# Nanobody mutants against a Jannaschia aquimarina toxin

The target is a toxin from Jannaschia aquimarina: MGERWTLTQRAEGDLADIWRFGVRKWSIEQADRYQDAILDVLDMLGRHPGIAPRRDHLLPGLRAFPHASHVIFYRATDPDRGGIEILRIGHGRQDWSALIR

The starting nanobody, numbered sequentially along its chain: QVQLVESGGGLVQAEGSLRLSCLVSGDAVNFFSQGWYRQAPGKQREFVARIFSDGDAFYADSVRGRFTISKDNSKKTLYLQMGSLQPEDTAVYYCRLIGPSSYWGQGTQVTVSS

This is the structural model for those sequences.
């Protein structure tokens, strides 16, 4: 039985970069708290894959969920079981089309 | 199930060295980084070091330059090489897998005497 969510290699890099930026900008403790908050959101999205609006014009089945200054891009992997794949985690002001490519 | 088993703790004199190990055993699990935390008596658990899948590592200011985190993926083992140990490094050290589920080890005691 897999986890409710998985990260693509690019999404893993995004999450790591967010943490590294948080360490430089704030502190390790605050970066850890922000990361843990993101992980909680990923858990919630895995339980409720349909909660975010579809963005099919960017990629078929894509959904985007905003969290703080970031946006989580994901797709359902098993609509019957609630699993999702996290494709990217980008800044809300980034070009979404370029991020998804 | 997944288990994280720490080892390598013990009693050591100030300025001494220890190497902690954390073996990941059991079912395969998804994680994207690993880290060490510690908790001294009467204090909250605090971050020590983290390593990412690409090998990049980060350290708390209190241990930077003295501790080195590393991993051996073939042995499913995370390491913390601790040098120049001081009495304030005395704590229970925990390893952590960071991913869809949070996995923590049971902890290993490190005691640094003056």
């Amino acid at each position: 039985m897999g986890e409710r969510w998985t990260l693509t290699q690019r999404a893993e890099g995004d999450l790591a970069d967010i943490w590294r930026f948080g360490v430089r900008k704030w502190s390790i403790e605050q970066a850890d708290r922000y990361q843990d908050a993101i992980l909680d959101v990923l858990d919630m999205l895995g339980r409720h894959p349909g909660i975010a609006p579809r963005r099919d014009h960017l990629l078929p089945g894509l959904r985007a969920f905003p969290h703080a200054s970031h946006v989580i891009f994901y797709r359902a992997t098993d609509p019957d079981r609630g699993g999702i794949e996290i494709l990217r985690i980008g800044h809300g002001r980034q070009d979404w089309s370029a991020l998804i490519r | 199930q997944v288990q994280l088993v720490e080892s390598g703790g013990g009693l050591v004199q100030a300025e001494g060295s220890l190497r902690l190990s954390c073996l990941v055993s059991g079912d395969a699990v998804n994680f994207f980084s690993q880290g060490w935390y510690r908790q001294a008596p009467g204090k909250q658990r605090e971050f020590v070091a983290r390593i990412f899948s690409d090998g990049d590592a980060f350290y708390a200011d209190s241990v930077r330059g003295r501790f080195t985190i590393s991993k051996d993926n073939s042995k499913k083992t995370l390491y913390l090489q601790m040098g120049s140990l001081q009495p304030e490094d005395t704590a229970v050290y925990y390893c952590r897998l960071i991913g869809p589920s949070s996995y923590w080890g049971q902890g290993t005691q490190v005691t640094v005497s003056s």

All structures and effects on binding described here come from computational prediction, not from laboratory measurement.

## 1. D54N+P100S

True or false: the D54N+P100S mutant would outperform the starting nanobody in binding the target.

Prediction: True, it would outperform it, and it becomes the working design. In the binder's CDR2, D54N gives up a salt bridge with target R20, and binder F58 also leaves that arginine. In CDR3, S100 keeps the proline's contact with target W5 but not with E3, while binder N30 settles against W5. These changes do not clearly explain the gain, and neither replacement can be credited alone.

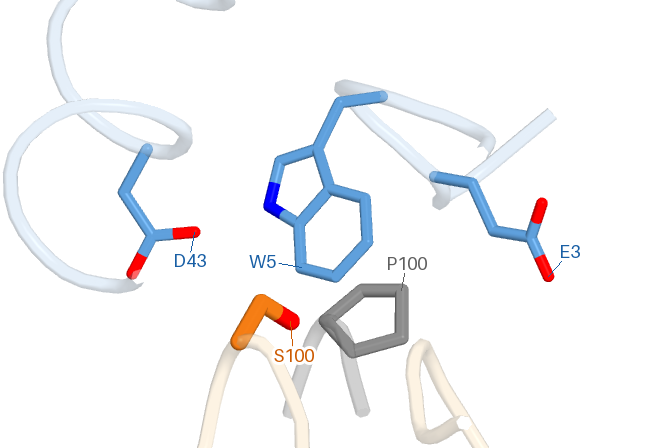
P100S, with the old side chain in gray, the new one in orange and target E3, W5 and D43 in blue. Each close-up shows one of several predicted models, with close polar atoms joined by dashes; the text counts only contacts that most of the models share.

## 2. R96M

Which is expected to bind more tightly, the R96M mutant or the working design?

Prediction: The working design, by a wide margin. Binder R96 in CDR3 forms a salt bridge with target D36, whereas uncharged methionine finds no lasting partner. Binder N30 also loses target E3 and W5. A new salt bridge between binder R50 and target D32 apparently cannot compensate.

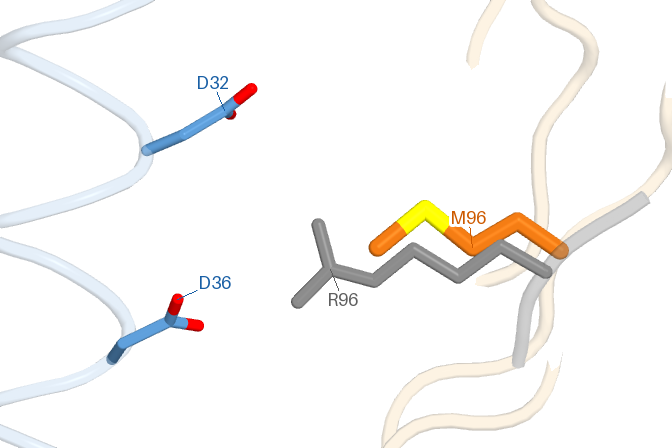
R96M beside target D32 and D36.

## 3. R96N

How does R96N change affinity for the target?

Prediction: It probably lowers it, so R96 stays. Asparagine is polar but short and neutral, and it too forfeits the salt bridge with target D36. Binder R50 again pairs with target D32, and binder N30 leaves target W5. Together with the methionine result, this suggests that arginine's positive charge matters near this acidic patch.

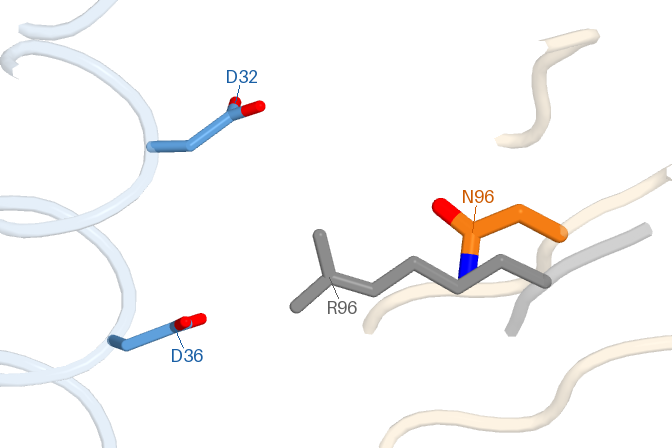
R96N beside target D32 and D36.

## 4. R50K+F58K

Does R50K+F58K leave binding unchanged?

Prediction: No, binding goes down sharply, and the pair is dropped. In the working design's CDR2, R50 lies against target W19 and hydrogen-bonds to target Q35, while F58 covers target W19 and V23. The mutant cannot be placed reliably on the target, so its contacts are unknown. Flexible lysines may be poor substitutes for flat groups beside a tryptophan, but their separate effects are unresolved.

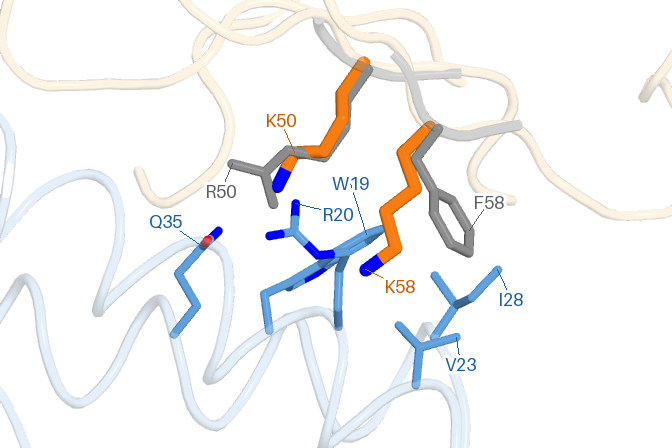
R50K+F58K laid onto the earlier design's pose, with target W19, R20, V23, I28 and Q35.

## 5. S53T+S102E

How would S53T+S102E change the binder's engagement with the target?

Prediction: It weakens engagement greatly, and neither replacement is kept. Binder S53 in CDR2 hydrogen-bonds to target E12, which threonine fails to do despite its hydroxyl. In CDR3, S102 only grazes target D36, and glutamate puts a negative charge beside that acid. The binder shifts, bringing its Y37 against target D32 and taking its N30 off target E3 and W5. The lost bond and the repulsion may both contribute.

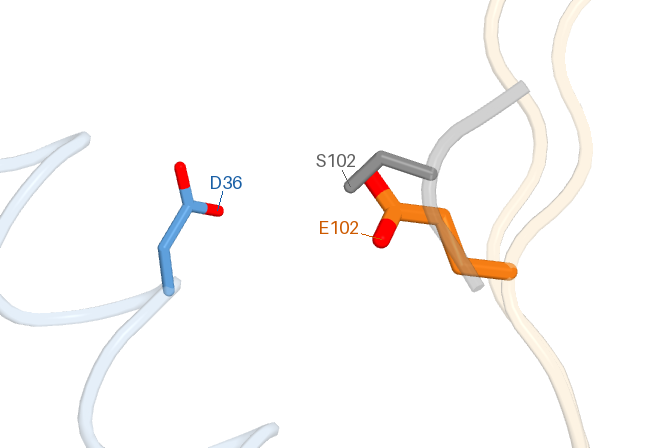
S102E beside target D36.

## 6. V29I+Q34M

True or false: the V29I+Q34M mutant would bind the target better than the working design.

Prediction: False, it would underperform, and it is set aside. Neither CDR1 position has a stable target contact before or after replacement. Even so, the pose moves, binder N30 loses target E3 and W5, and binder F32 loses target L15. The effect may be indirect, through the shape of the loop.

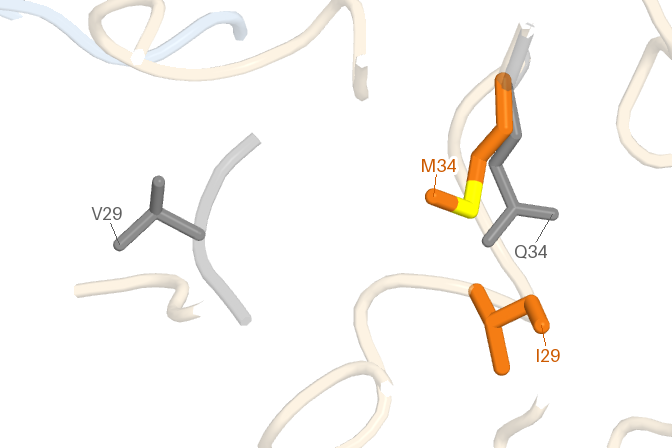
V29I+Q34M, with the old binder laid onto the new pose and no target residue near enough to draw.

## 7. R50F+S100V

Between the R50F+S100V mutant and the working design, which is modelled as the tighter binder?

Prediction: The working design, by far. Phenylalanine cannot supply the hydrogen bond that binder R50 makes to target Q35 while resting on target W19. Valine replaces the small, polar S100 beside target W5 with a branched hydrocarbon. No dependable pose emerges for the mutant, so contacts cannot show which change matters more.

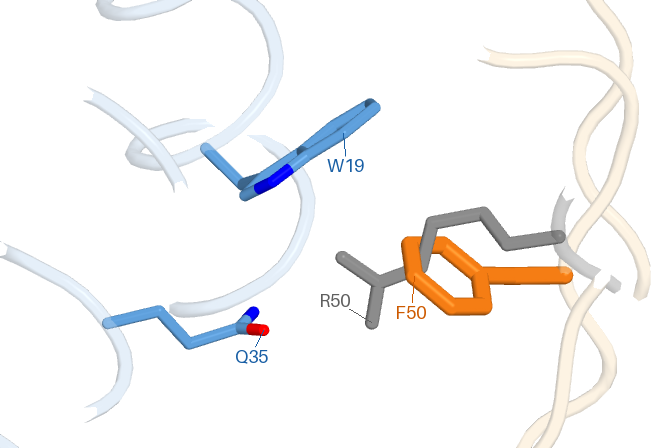
R50F with target W19 and Q35.

## 8. F52L

What does F52L do to affinity for the target?

Prediction: It probably lowers it a great deal, so F52 stays. This CDR2 ring sits against target A16 and W19, whereas leucine merely brushes A16. Nearby, binder F58 trades target V23 for R20. The target's small alanine plausibly leaves room on the helix that a broad ring fills better than leucine does.

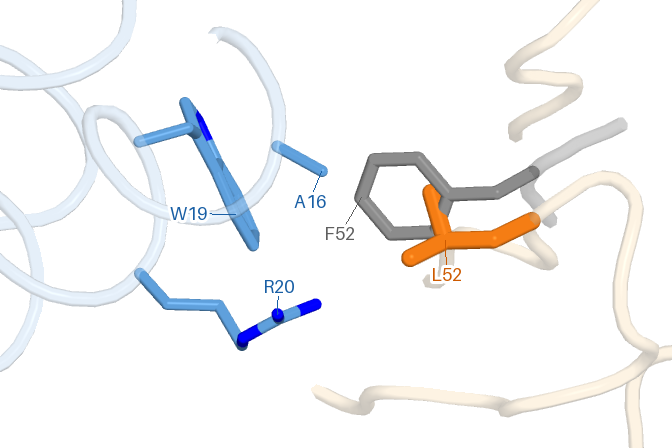
F52L with target A16, W19 and R20.

## 9. F32Y+F52P

Is binding the same after F32Y+F52P?

Prediction: No, it falls steeply, and the working design stands. In CDR1, Y32 keeps the phenylalanine's contacts with target L7, E12 and L15, adds A16 and Q35, and hydrogen-bonds to Q35. Binder P52, however, loses the ring's hold on target A16 and W19. The pose changes, with binder N30 leaving target E3 and W5 and binder S100 reaching E3. The missing ring may outweigh the added contacts, though tyrosine's own effect is not isolated.

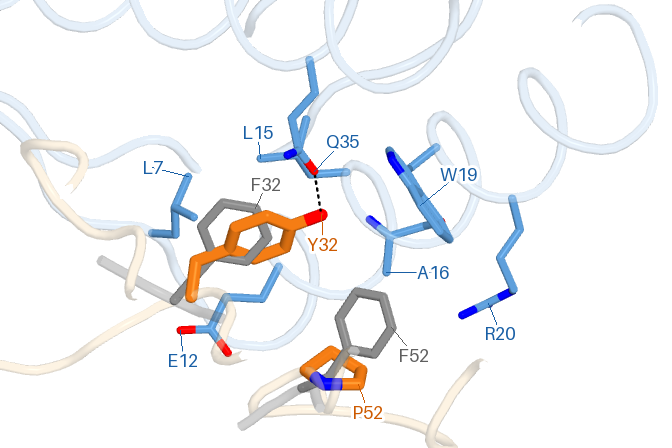
F32Y+F52P with target L7, E12, L15, A16, W19, R20 and Q35.

## 10. F58W

How would F58W affect engagement with the target?

Prediction: It weakens engagement and is not adopted. Tryptophan preserves the packing of binder F58 against target W19 and V23 and extends it to R20. The contacts do not explain the decline, but they show that touching more of the target need not improve a design.

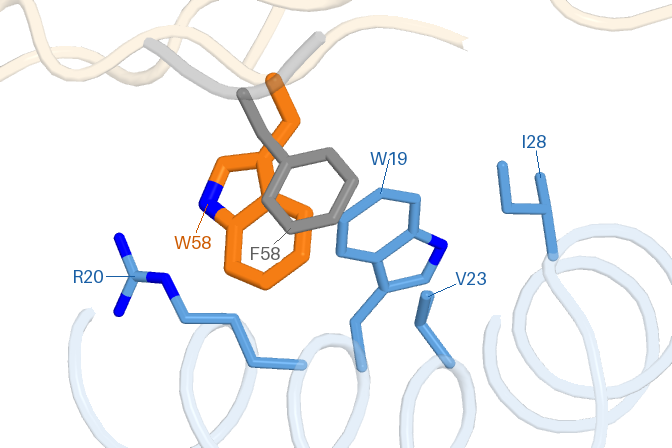
F58W with target W19, R20, V23 and I28.

## 11. F32R

True or false: the F32R mutant would outdo the working design in binding the target.

Prediction: False, it would fall far short, so F32 remains. Arginine forms a salt bridge with target E12 but abandons the ring's packing against target L7 and L15. Covering these leucines seems to be worth more than a charge pair, whose partners must shed water to meet.

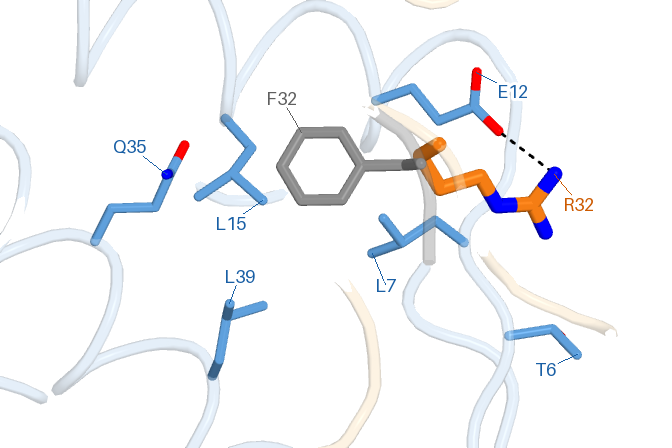
F32R with target T6, L7, E12, L15, Q35 and L39.

## 12. N30H+F52L

Compare the N30H+F52L mutant with the working design: which is predicted to bind more tightly?

Prediction: The working design, by a long way. In CDR1, H30 hydrogen-bonds to target E12 instead of lying against target E3 and W5. Binder L52 only skims target A16 and R20. The binder repositions, with its Y37 meeting target D32 and its I98 meeting target L39. Since F52L alone is already very costly, histidine's share is uncertain.

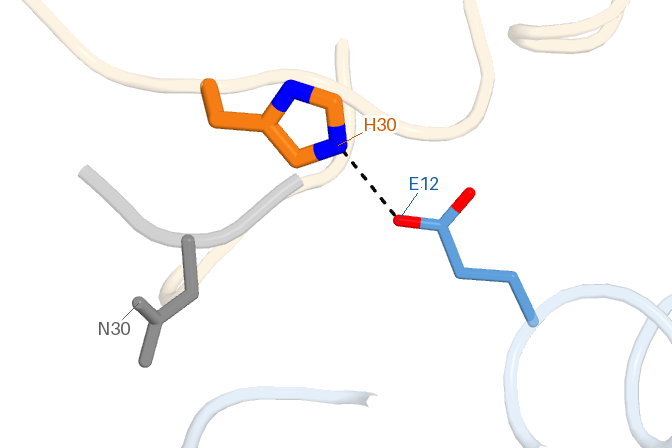
N30H near target E12, with the old binder laid onto the new pose.

## 13. F31Y

How does F31Y alter affinity for the target?

Prediction: It probably raises it, and this mutant becomes the working design. Binder F31 in CDR1 has no persistent target contact, and tyrosine only just reaches target W5. Its neighbours change more: binder V29 meets target R4, binder N30 exchanges packing against target E3 for a hydrogen bond to its backbone, and binder F32 gains target Q35. The added hydroxyl may therefore help by changing how the loop sits.

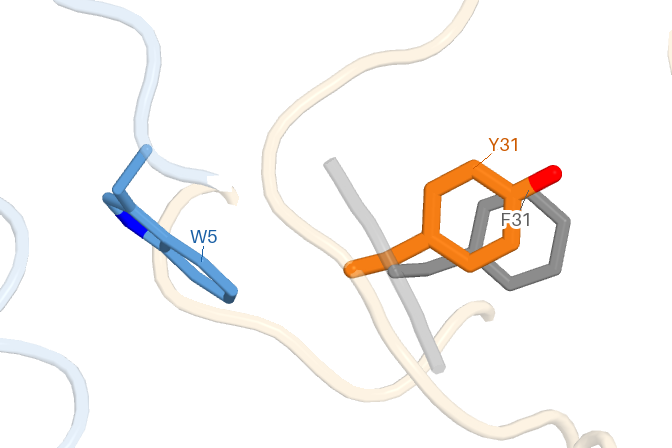
F31Y beside target W5.

## 14. S33N

Does S33N leave binding as it is?

Prediction: No, binding drops substantially, so S33 is retained. Neither serine nor asparagine at this CDR1 position holds on to the target. Yet binder V29 loses target R4, and binder N30 loses its hydrogen bonds to the backbone of target E3 and W5, although binder S100 gains contact with E3. The larger side chain plausibly disturbs the loop.

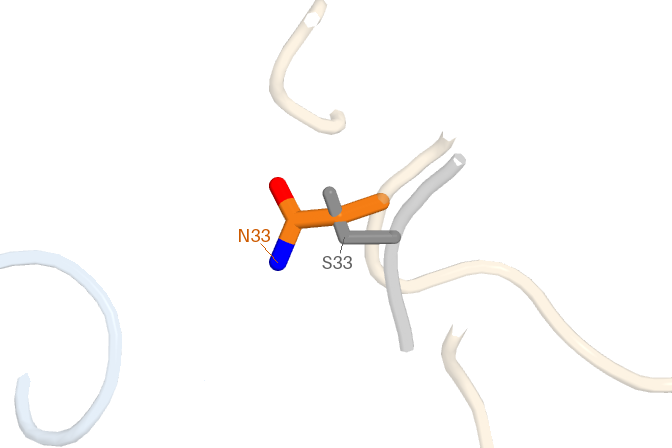
S33N, with no target residue close enough to be shown.

## 15. F52M

What would F52M do to the binder's engagement with the target?

Prediction: It weakens engagement severely and is discarded. In the current working design, F52 rests on target A16 and R20, while methionine touches A16 and W19. Binder V29 loses target R4, binder N30 its bond to target E3, and binder S100 its contact with target L39. As with leucine, hydrophobic character seems insufficient without the flat, rigid ring.

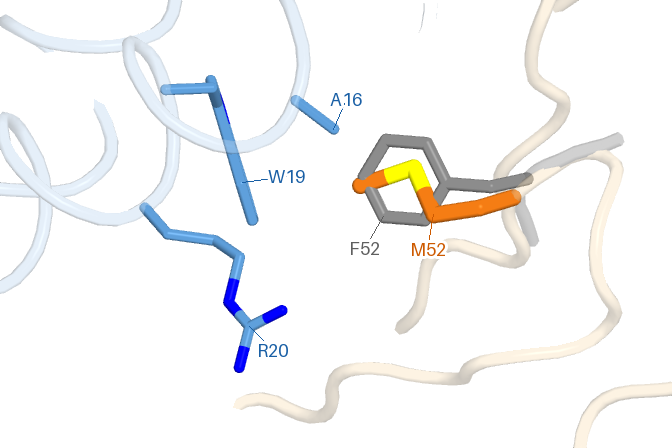
F52M with target A16, W19 and R20.

## 16. N30F

True or false: the N30F mutant would surpass the working design in binding the target.

Prediction: False, it would underperform, so N30 stays. The asparagine hydrogen-bonds to the backbone of target E3 and W5 and leans on W5. Phenylalanine packs against target E3, W5 and L7 and has a backbone hydrogen bond with E3, but none with W5. Binder S100 gains a bond to target E3, while binder V29, F32 and S100 lose target R4, Q35 and L39, respectively. Extra packing apparently cannot replace the amide's bonding.

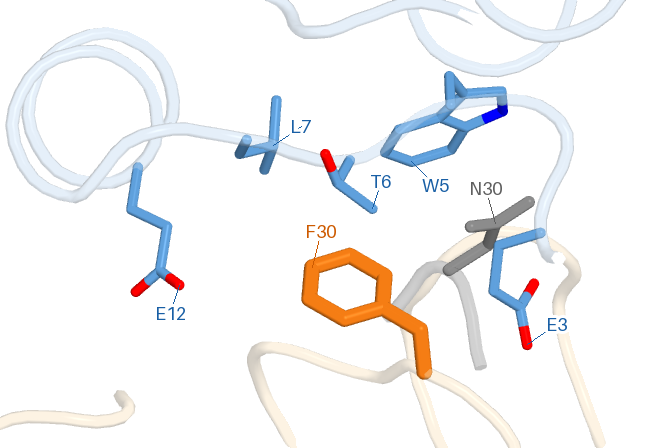
N30F with target E3, W5, T6, L7 and E12, the old binder laid onto the new pose.

## 17. R50I

Which is computed to hold the target more tightly, the R50I mutant or the working design?

Prediction: The working design, by a large margin. Isoleucine still touches target W19 but cannot reproduce arginine's hydrogen bond to target Q35. The pose shifts, separating binder V29 from target R4 and binder F58 from target V23, and breaking the bond from binder N30 to target E3. Arginine's reach and polar tip may help align the interface.

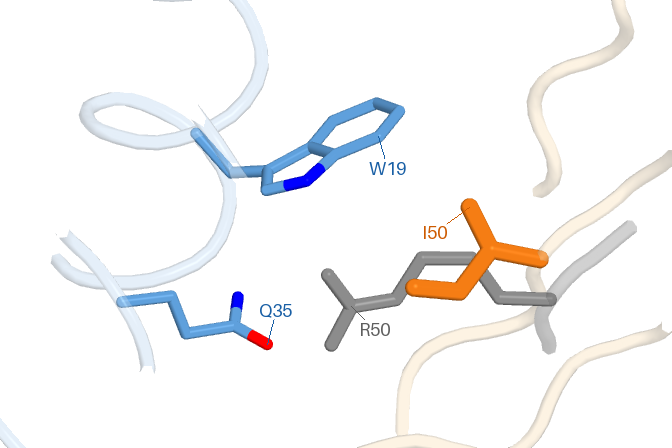
R50I with target W19 and Q35.

## 18. F58Y+S101G

How does F58Y+S101G change affinity for the target?

Prediction: It probably lowers it, and neither replacement is carried forward. Binder Y58 keeps target W19 but exchanges V23 for packing and a hydrogen bond with R20. In CDR3, G101 lightly touches target W5, where serine has no regular contact. As the binder shifts, its Y37 and I98 meet target D32 and L39, but its V29 loses target R4 and its N30 loses the bonds to the target backbone. Either replacement could cause the shift.

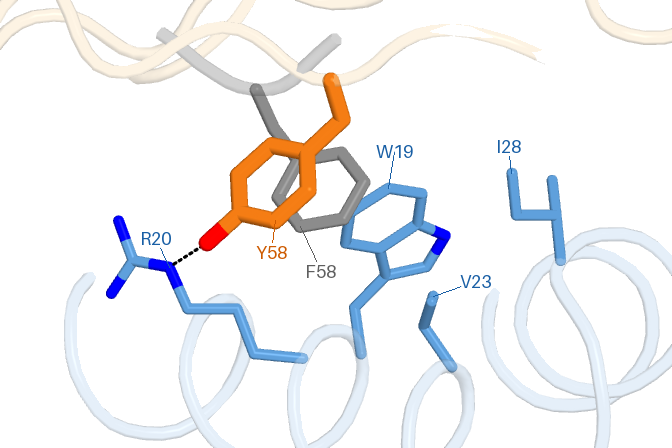
F58Y with target W19, R20, V23 and I28.

## 19. N30S

Does binding stay the same with N30S?

Prediction: No, it goes down, and the working design is kept. Serine makes only glancing contact with target E3 and W5, where asparagine bonds to their backbone. Binder V29 also loses target R4, and binder F32 loses target Q35 and L39. Polarity alone seems insufficient, perhaps because serine lacks the amide's reach and geometry.

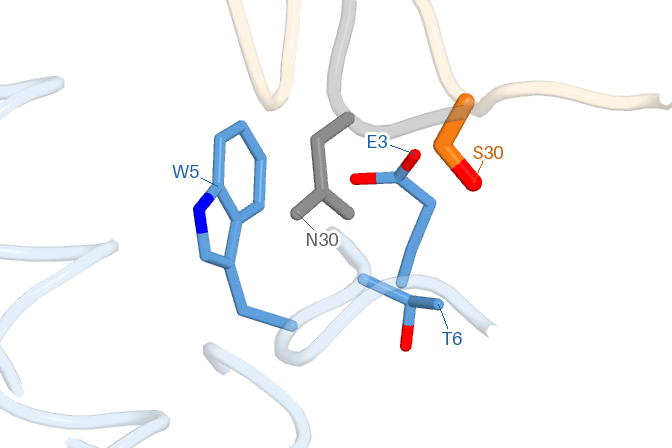
N30S with target E3, W5 and T6, the old binder laid onto the new pose.

## The resulting design

The best design carries D54N+P100S+F31Y and is predicted to bind far better than the starting nanobody, with a confidently modelled interface.

Its sequence: QVQLVESGGGLVQAEGSLRLSCLVSGDAVNYFSQGWYRQAPGKQREFVARIFSNGDAFYADSVRGRFTISKDNSKKTLYLQMGSLQPEDTAVYYCRLIGSSSYWGQGTQVTVSS

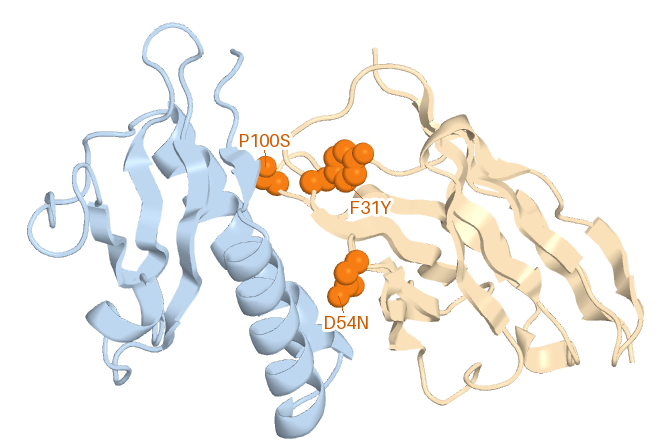
The whole final complex, with the target in pale blue, the binder in pale orange and the side chains changed by F31Y, D54N and P100S as orange spheres.

## What does this target want from a binder?

The predictions favor flat side chains around the target helix bearing A16, W19, R20 and V23. Binder F52 covers A16 and R20, binder F58 covers W19 and V23, and the framework's F47, never varied, lies against target W19 and I28. Phenylalanine fares much better than leucine or methionine at position 52, and better than tryptophan at 58. Binder R50 combines packing on target W19 with a hydrogen bond to target Q35.

Near the target's N-terminus, they favor a CDR1 with V29 against target R4, N30 bonding to the backbone of target E3 and W5, and F32 covering target L7, L15, Q35 and L39. Tyrosine at binder position 31 and serine at 33 appear to support this arrangement with little or no contact of their own.

Small hydroxyl side chains supply further hydrogen bonds, from binder S53 to target E12 and from binder S100 to target W5 and D43, although neither position is varied alone. Arginine is preferred at binder position 96, even though its earlier salt bridge with target D36 is not among the final design's main contacts.

The predictions argue against removing the rings at binder positions 32 and 52, neutralizing 96, trading the hydrogen bonds of 30 or 50 for hydrophobic packing and, more tentatively, placing an acid beside target D36. A new local contact counts for little when CDR1 loses its hold on the target in exchange.